# Designing a nanobody against a Thalassospira biotin/lipoyl-containing protein

Our target was a biotin/lipoyl-containing protein from an unclassified Thalassospira.

Target sequence: MNQRGGTYNVNMPNFGNLGTYSVVEIFVQPGQVVAVEQPLLTVEANKTSSEVSAPVQGVVGTIMVSVGDEVYSGACVMTINT

Starting nanobody, numbered sequentially along the chain: QVQLQESGGGLVQAGGSLRLSCAASGSTFNISLVDWDRQAPGKQRELVATITNNDYTNYADSVKGRFTISRDNAKNTVYLQMNSLKPEDTAVYYCNAITLNEDGGLDDYWGQGTQVTVSS

Predicted starting complex, target first:
Amino acid sequence: MNQRGGTYNVNMPNFGNLGTYSVVEIFVQPGQVVAVEQPLLTVEANKTSSEVSAPVQGVVGTIMVSVGDEVYSGACVMTINT
Amino acid sequence: QVQLQESGGGLVQAGGSLRLSCAASGSTFNISLVDWDRQAPGKQRELVATITNNDYTNYADSVKGRFTISRDNAKNTVYLQMNSLKPEDTAVYYCNAITLNEDGGLDDYWGQGTQVTVSS
Repeated sequence: MNQRGGTYNVNMPNFGNLGTYSVVEIFVQPGQVVAVEQPLLTVEANKTSSEVSAPVQGVVGTIMVSVGDEVYSGACVMTINT
Repeated sequence: QVQLQESGGGLVQAGGSLRLSCAASGSTFNISLVDWDRQAPGKQRELVATITNNDYTNYADSVKGRFTISRDNAKNTVYLQMNSLKPEDTAVYYCNAITLNEDGGLDDYWGQGTQVTVSS
């Protein structure tokens, strides 16, 4: 069952009290349909790599970040339209 | 616009295997992902497996390592290979296709379901 008409902000998780993470790779494009838990992007800090995954099924809207950007926990990195 | 037909269900002994098929027809170019869901008597329907049009797959914890979702684009068919079947896998299995329409929204289509019964 799909819930339509919503926009979900995908926010940077708290991976463990680090300052910023650098965006290393973005796996998706605007307009792409994603499934729950599908990897969206990889970030890195202090040689530690982490994936940000889709919290909901939907269509990728705006991607707010680019490879090389620094992001804090809680920052919105993209939207998913449901 | 999209019609789905499940097949491959039946009765099998515990430990056996079945392969379910979900054949799609109609306007299949816009299918973005296909889910397999199941519903056992007296239980809520649960998601079993997903495959996207770029081959991302995901599985419910209860079937990981035993079930494999795959697709054949030439035949517009998605498969669920079910190995090491257990009585608790007994359910009606449904395929569901999610399409991206011209307005950028999502539509979903369901098959009628196929019964899988696993005897002990």

All the structures and outcomes that follow were predicted by computation, and none was measured in an experiment.

## Step 1: Y56F

We begin in CDR2. Carrying Y56F, the complex appeared more stable in the prediction than the starting design. The binder's tyrosine had rested against target A35, Q38 and P39 and hydrogen-bonded to the backbone of E37. Phenylalanine gave up that bond but covered all of those residues, while binder N58 gained a hydrogen bond to the backbone of target V36.

The ring, it seems, was the useful part. This design became our baseline, the best so far, on which the next mutation was made.

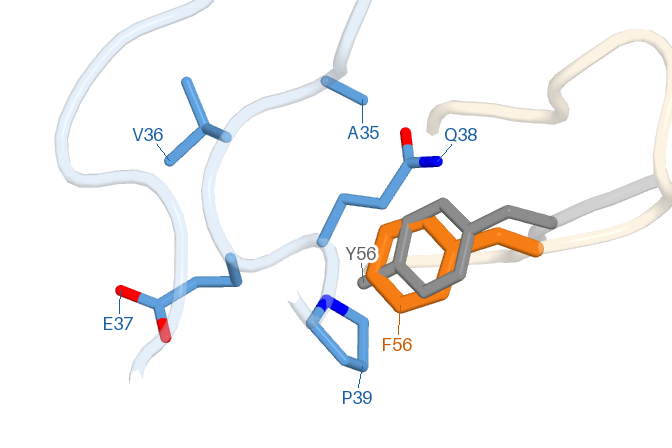
Y56F, with the old side chain in gray, the new one in orange and target residues A35 to P39 in blue. Dashes in these pictures mark polar contacts in a single prediction; some don't hold up in repeat predictions, and the text doesn't count them.

## Step 2: T50G

Next came T50G, also in CDR2. This binder was predicted to bind far more weakly than the baseline. The threonine had only grazed target A35, yet with glycine the nanobody could not be placed reliably. So light a contact hardly explains the loss; perhaps threonine also supported the binder's own structure. T50 stayed.

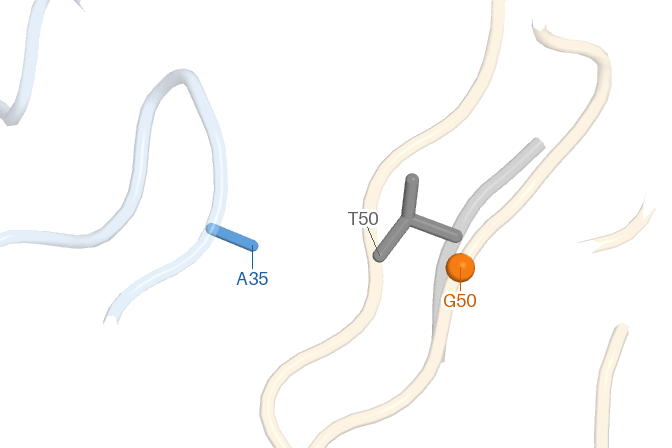
T50G beside target A35.

## Step 3: T52H

T52H yielded a binder expected to grip the target far less firmly than the baseline. This CDR2 threonine had lightly brushed target A35 and Q38, and histidine left the binding pose uncertain. A plausible reading is that there was no room for a ring, so little contact need not mean free space. The mutation was dropped.

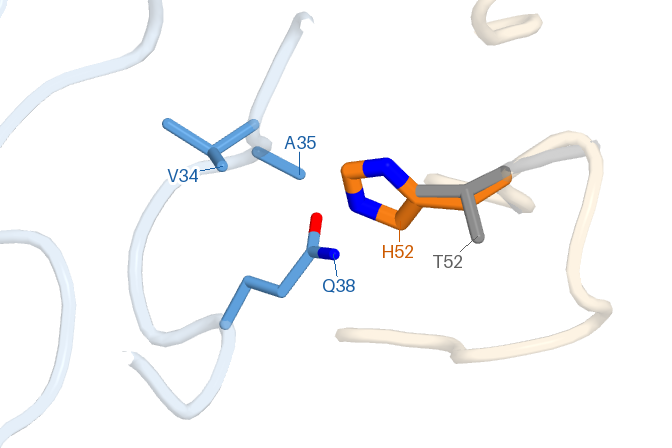
T52H laid onto the earlier design's pose, near target V34, A35 and Q38.

## Step 4: L33Y

Now over to CDR1. With L33Y, the modelled complex appeared much less stable than the baseline. Leucine had sat against target A35 and Q57, whereas tyrosine gave no dependable arrangement of the two proteins. Its larger, more rigid side chain and polar tip may have fitted that surface poorly. Leucine was retained.

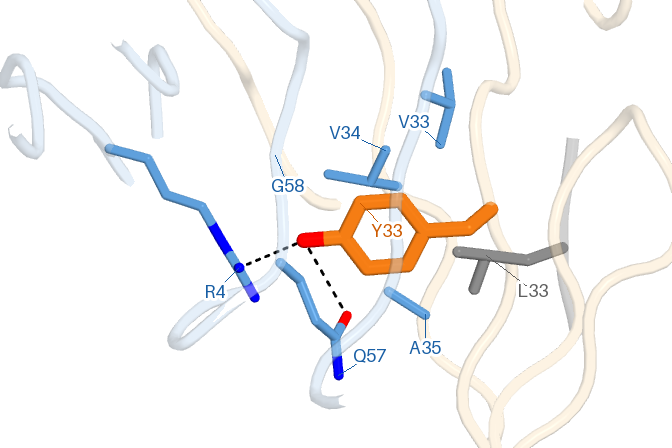
L33Y among target R4, V33, V34, A35, Q57 and G58.

## Step 5: N58V

Back in CDR2, N58V was evaluated, and its predicted binding was weaker than the baseline's. Asparagine had hydrogen-bonded to the backbone of target V36 and leaned on E37. A valine side chain cannot make that bond and was perhaps too short to offer much in exchange, although there was no trustworthy pose to inspect. The baseline stood.

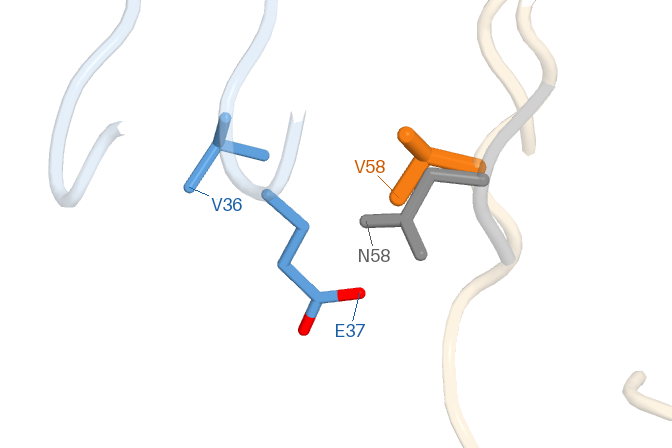
N58V next to target V36 and E37.

## Step 6: N58Y

At the same position, N58Y gave a binder predicted to hold the target more firmly than the baseline. Tyrosine also surrendered the hydrogen bond, but it lay against both V36 and E37 of the target. Elsewhere, binder L33 picked up target V33, and binder L47 reached target V36.

Set that beside valine: the bond was apparently replaceable, provided the new side chain supplied enough packing. N58Y joined Y56F in the baseline.

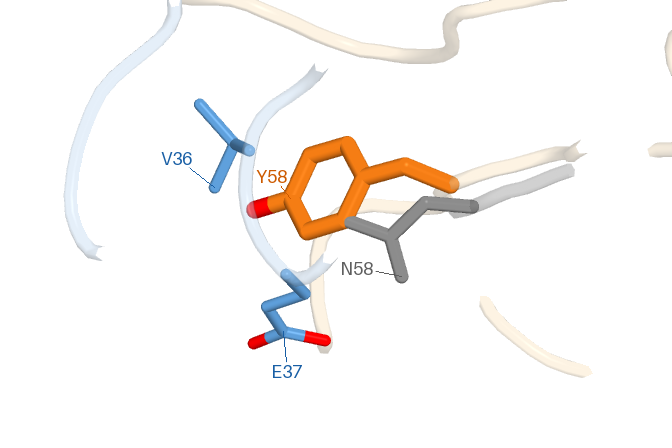
N58Y next to target V36 and E37.

## Step 7: F56W

Carrying F56W, the complex looked far less stable in the prediction than the baseline. Tryptophan still covered target A35, E37, Q38 and P39, so look at the neighbours. Binder L33 lost target V33, and binder L47 and Y58 both lost target V36, although binder I98 gained target Q57. The bulkier ring probably shifted the interface enough to undo the packing just acquired. F56 remained.

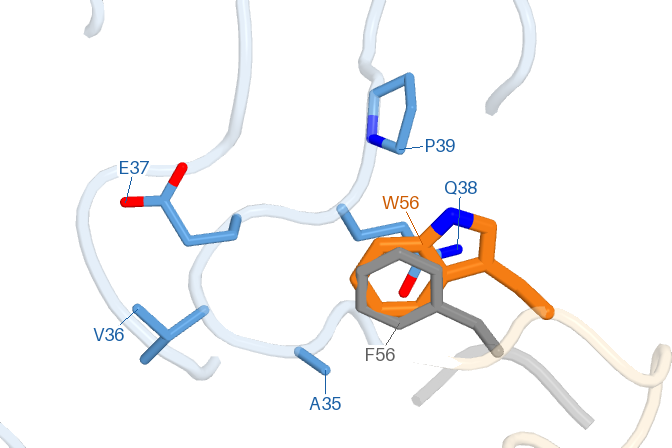
F56W along target residues A35 to P39.

## Step 8: S32G

The next mutation was S32G in CDR1. This binder was computed to bind more weakly than the baseline. Serine had rested on target V33, which glycine scarcely reached, and binder L47 slipped away from target V36. Removing even a small side chain cost some packing and may have loosened the loop. Serine was kept.

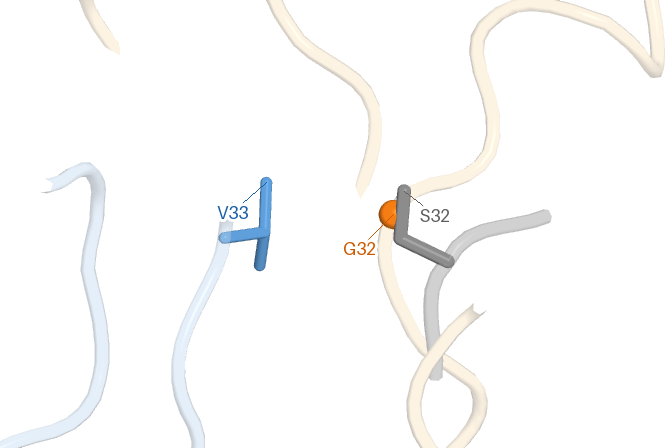
S32G beside target V33.

## Step 9: T50W

T50W produced a binder with a far weaker predicted grip than the baseline. By now the binder's threonine was nestled against target A35, and with tryptophan no convincing pose emerged. Crowding is the likely cause. Since glycine had also fared badly, this position seemed to need a side chain of modest size, and T50 stayed.

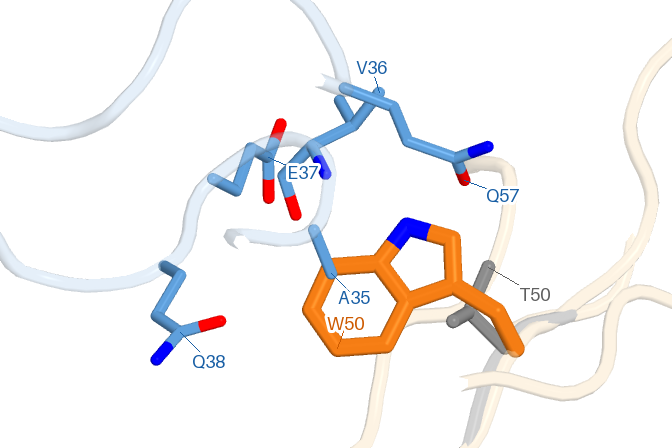
T50W laid onto the earlier design's pose, with target A35 to Q38 and Q57.

## Step 10: F56Y

With F56Y, which restored the starting residue, the modelled complex appeared less stable than the baseline. Tyrosine kept the ring's contacts and added hydrogen bonds to the backbone of target V36, E37 and Q38. Binder L100 gained target V59, while binder L47 lost target V36.

Why would extra hydrogen bonds fail to help? Polar groups give up water when they are buried, and the new bonds may not have repaid that cost. As in step 1, phenylalanine was preferred and carried forward.

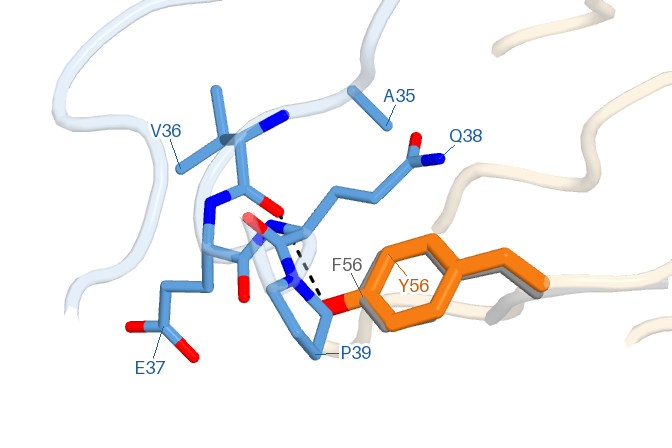
F56Y along target residues A35 to P39.

## Step 11: L33H

Then L33H was evaluated, and this binder was predicted to bind much more weakly than the baseline. Leucine had spanned target V33, A35 and Q57; with histidine, the placement became unreliable. Taken with tyrosine, this suggests that the largely nonpolar patch suited an aliphatic side chain better than a ring bearing polar atoms. L33 was left in place.

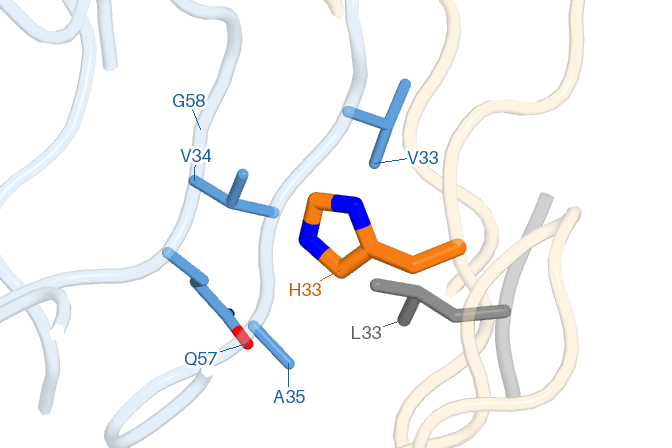
L33H among target V33, V34, A35, Q57 and G58.

## Step 12: I98V

Let's turn to CDR3. I98V yielded a binder expected to grip the target far more firmly than the baseline. Isoleucine and valine alike only skimmed target R4 and Q57, so their own contacts don't explain it. The difference showed up at binder D35, in CDR1, which gained hydrogen bonds to target N2 and Q57.

Trimming a methyl group may have let those polar partners approach each other. I98V entered the baseline alongside Y56F and N58Y.

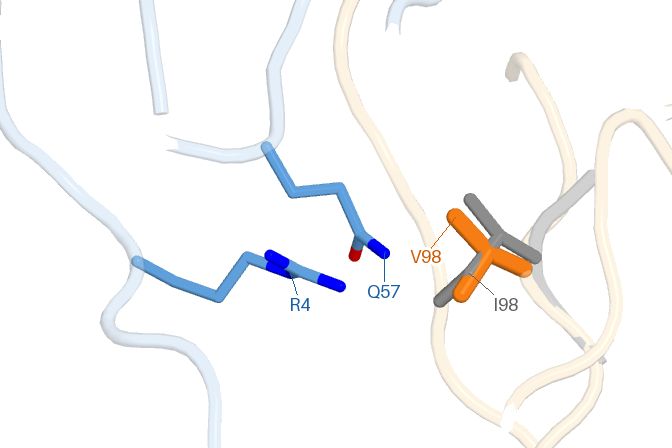
I98V near target R4 and Q57.

## Step 13: L106E

Carrying L106E, further along CDR3, the predicted complex appeared far less stable than the baseline. Leucine had lain across target R4, V33, G58 and V59, and glutamate kept only V59. You might expect it to pair with the arginine, but no salt bridge appeared. A charge was probably a poor substitute for leucine on this mostly nonpolar surface. The mutation was discarded.

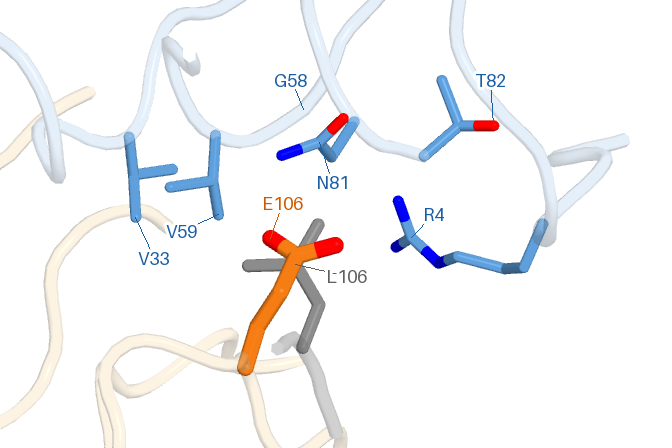
L106E with target R4, V33, G58, V59, N81 and T82.

## Step 14: D108H

D108H came next, also in CDR3, and its computed binding was far weaker than the baseline's. Aspartate had formed a salt bridge with target R4, whereas histidine merely brushed target Q3 and Q57. Binder D35 also lost its hydrogen bond to target N2, and binder L106 lost touch with target R4. The charge pair may therefore have steadied the target's N-terminal segment for other contacts. D108 stayed.

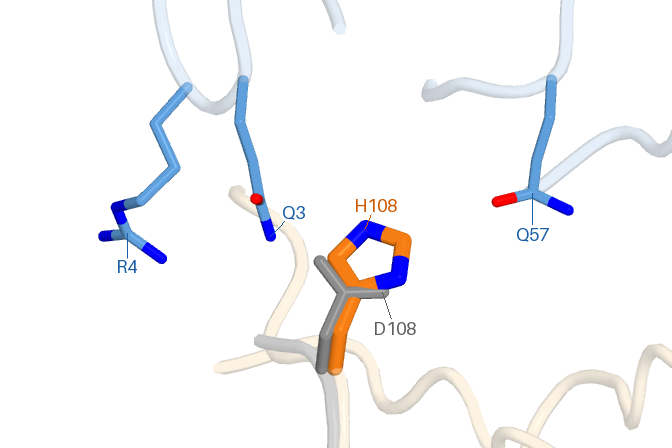
D108H near target Q3, R4 and Q57.

## Step 15: F56K

In CDR2 again, F56K gave a binder predicted to hold on far less firmly than the baseline. The ring had covered target A35, E37, Q38 and P39, and lysine left no well-defined pose. Despite the negative charge of E37, this stretch apparently favored a flat, nonpolar partner over a flexible, positive one. The baseline was unchanged.

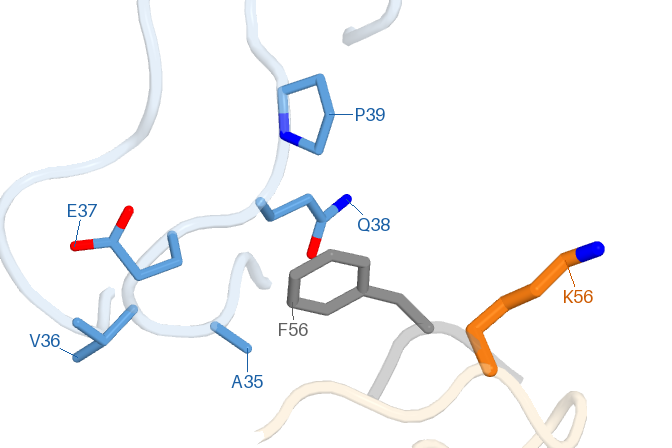
F56K along target residues A35 to P39.

## Step 16: F56S

With F56S, the modelled complex appeared much less stable than the baseline. Serine made no lasting contact with the target. Binder Y58 took up target A35, Q38 and P39, which phenylalanine had covered, but let go of V36, and binder L33 lost target V33. It seems that one ring could not do the work of both, and F56 was kept.

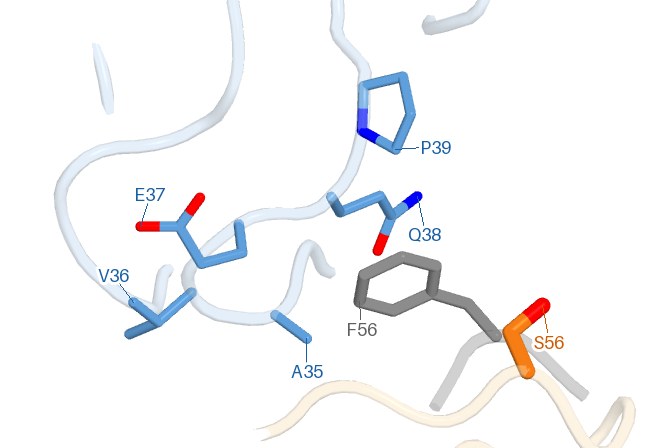
F56S along target residues A35 to P39.

## What this target wants from a binder

The best design overall came from step 12. It carried Y56F, N58Y and I98V, had a confidently modelled interface, and was predicted to bind far more strongly than the starting nanobody.

Final sequence: QVQLQESGGGLVQAGGSLRLSCAASGSTFNISLVDWDRQAPGKQRELVATITNNDFTYYADSVKGRFTISRDNAKNTVYLQMNSLKPEDTAVYYCNAVTLNEDGGLDDYWGQGTQVTVSS

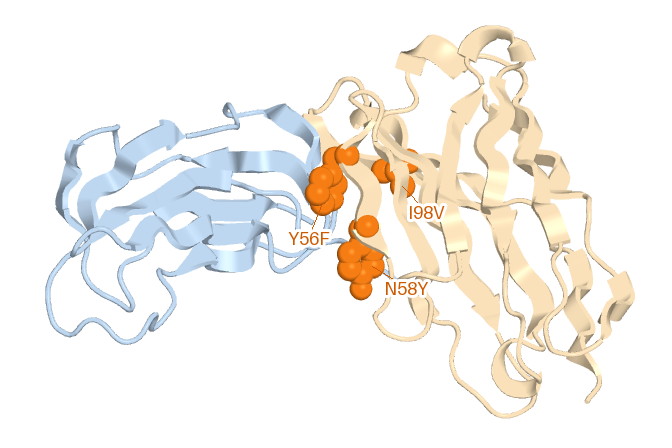
The whole final complex, with the target in pale blue, the binder in pale orange and the side chains changed by Y56F, N58Y and I98V as orange spheres.

So what should you take away? Over the target's loop from A35 to P39, the predictions favored aromatic side chains: phenylalanine at binder position 56 and tyrosine at 58. Around target V33, they favored the binder's leucines at 33 and 106, supported by S32.

The polar anchors were binder D108, paired with target R4, and binder D35, which bonded to target N2 and Q57 once position 98 held the smaller valine. Binder L100 also rested on target V33, and framework residues R45 and W110 on target M1, but these positions, like D35, were never varied.

The predictions argued against glycine at binder positions 32 and 50, and against rings at 33, 50 and 52, the last two doing best as threonine. They also disfavored valine at 58, glutamate at 106, histidine at 108, and a larger, more polar or charged side chain at 56. Above all, they favored closely fitting nonpolar side chains, with room left for the polar partners to meet.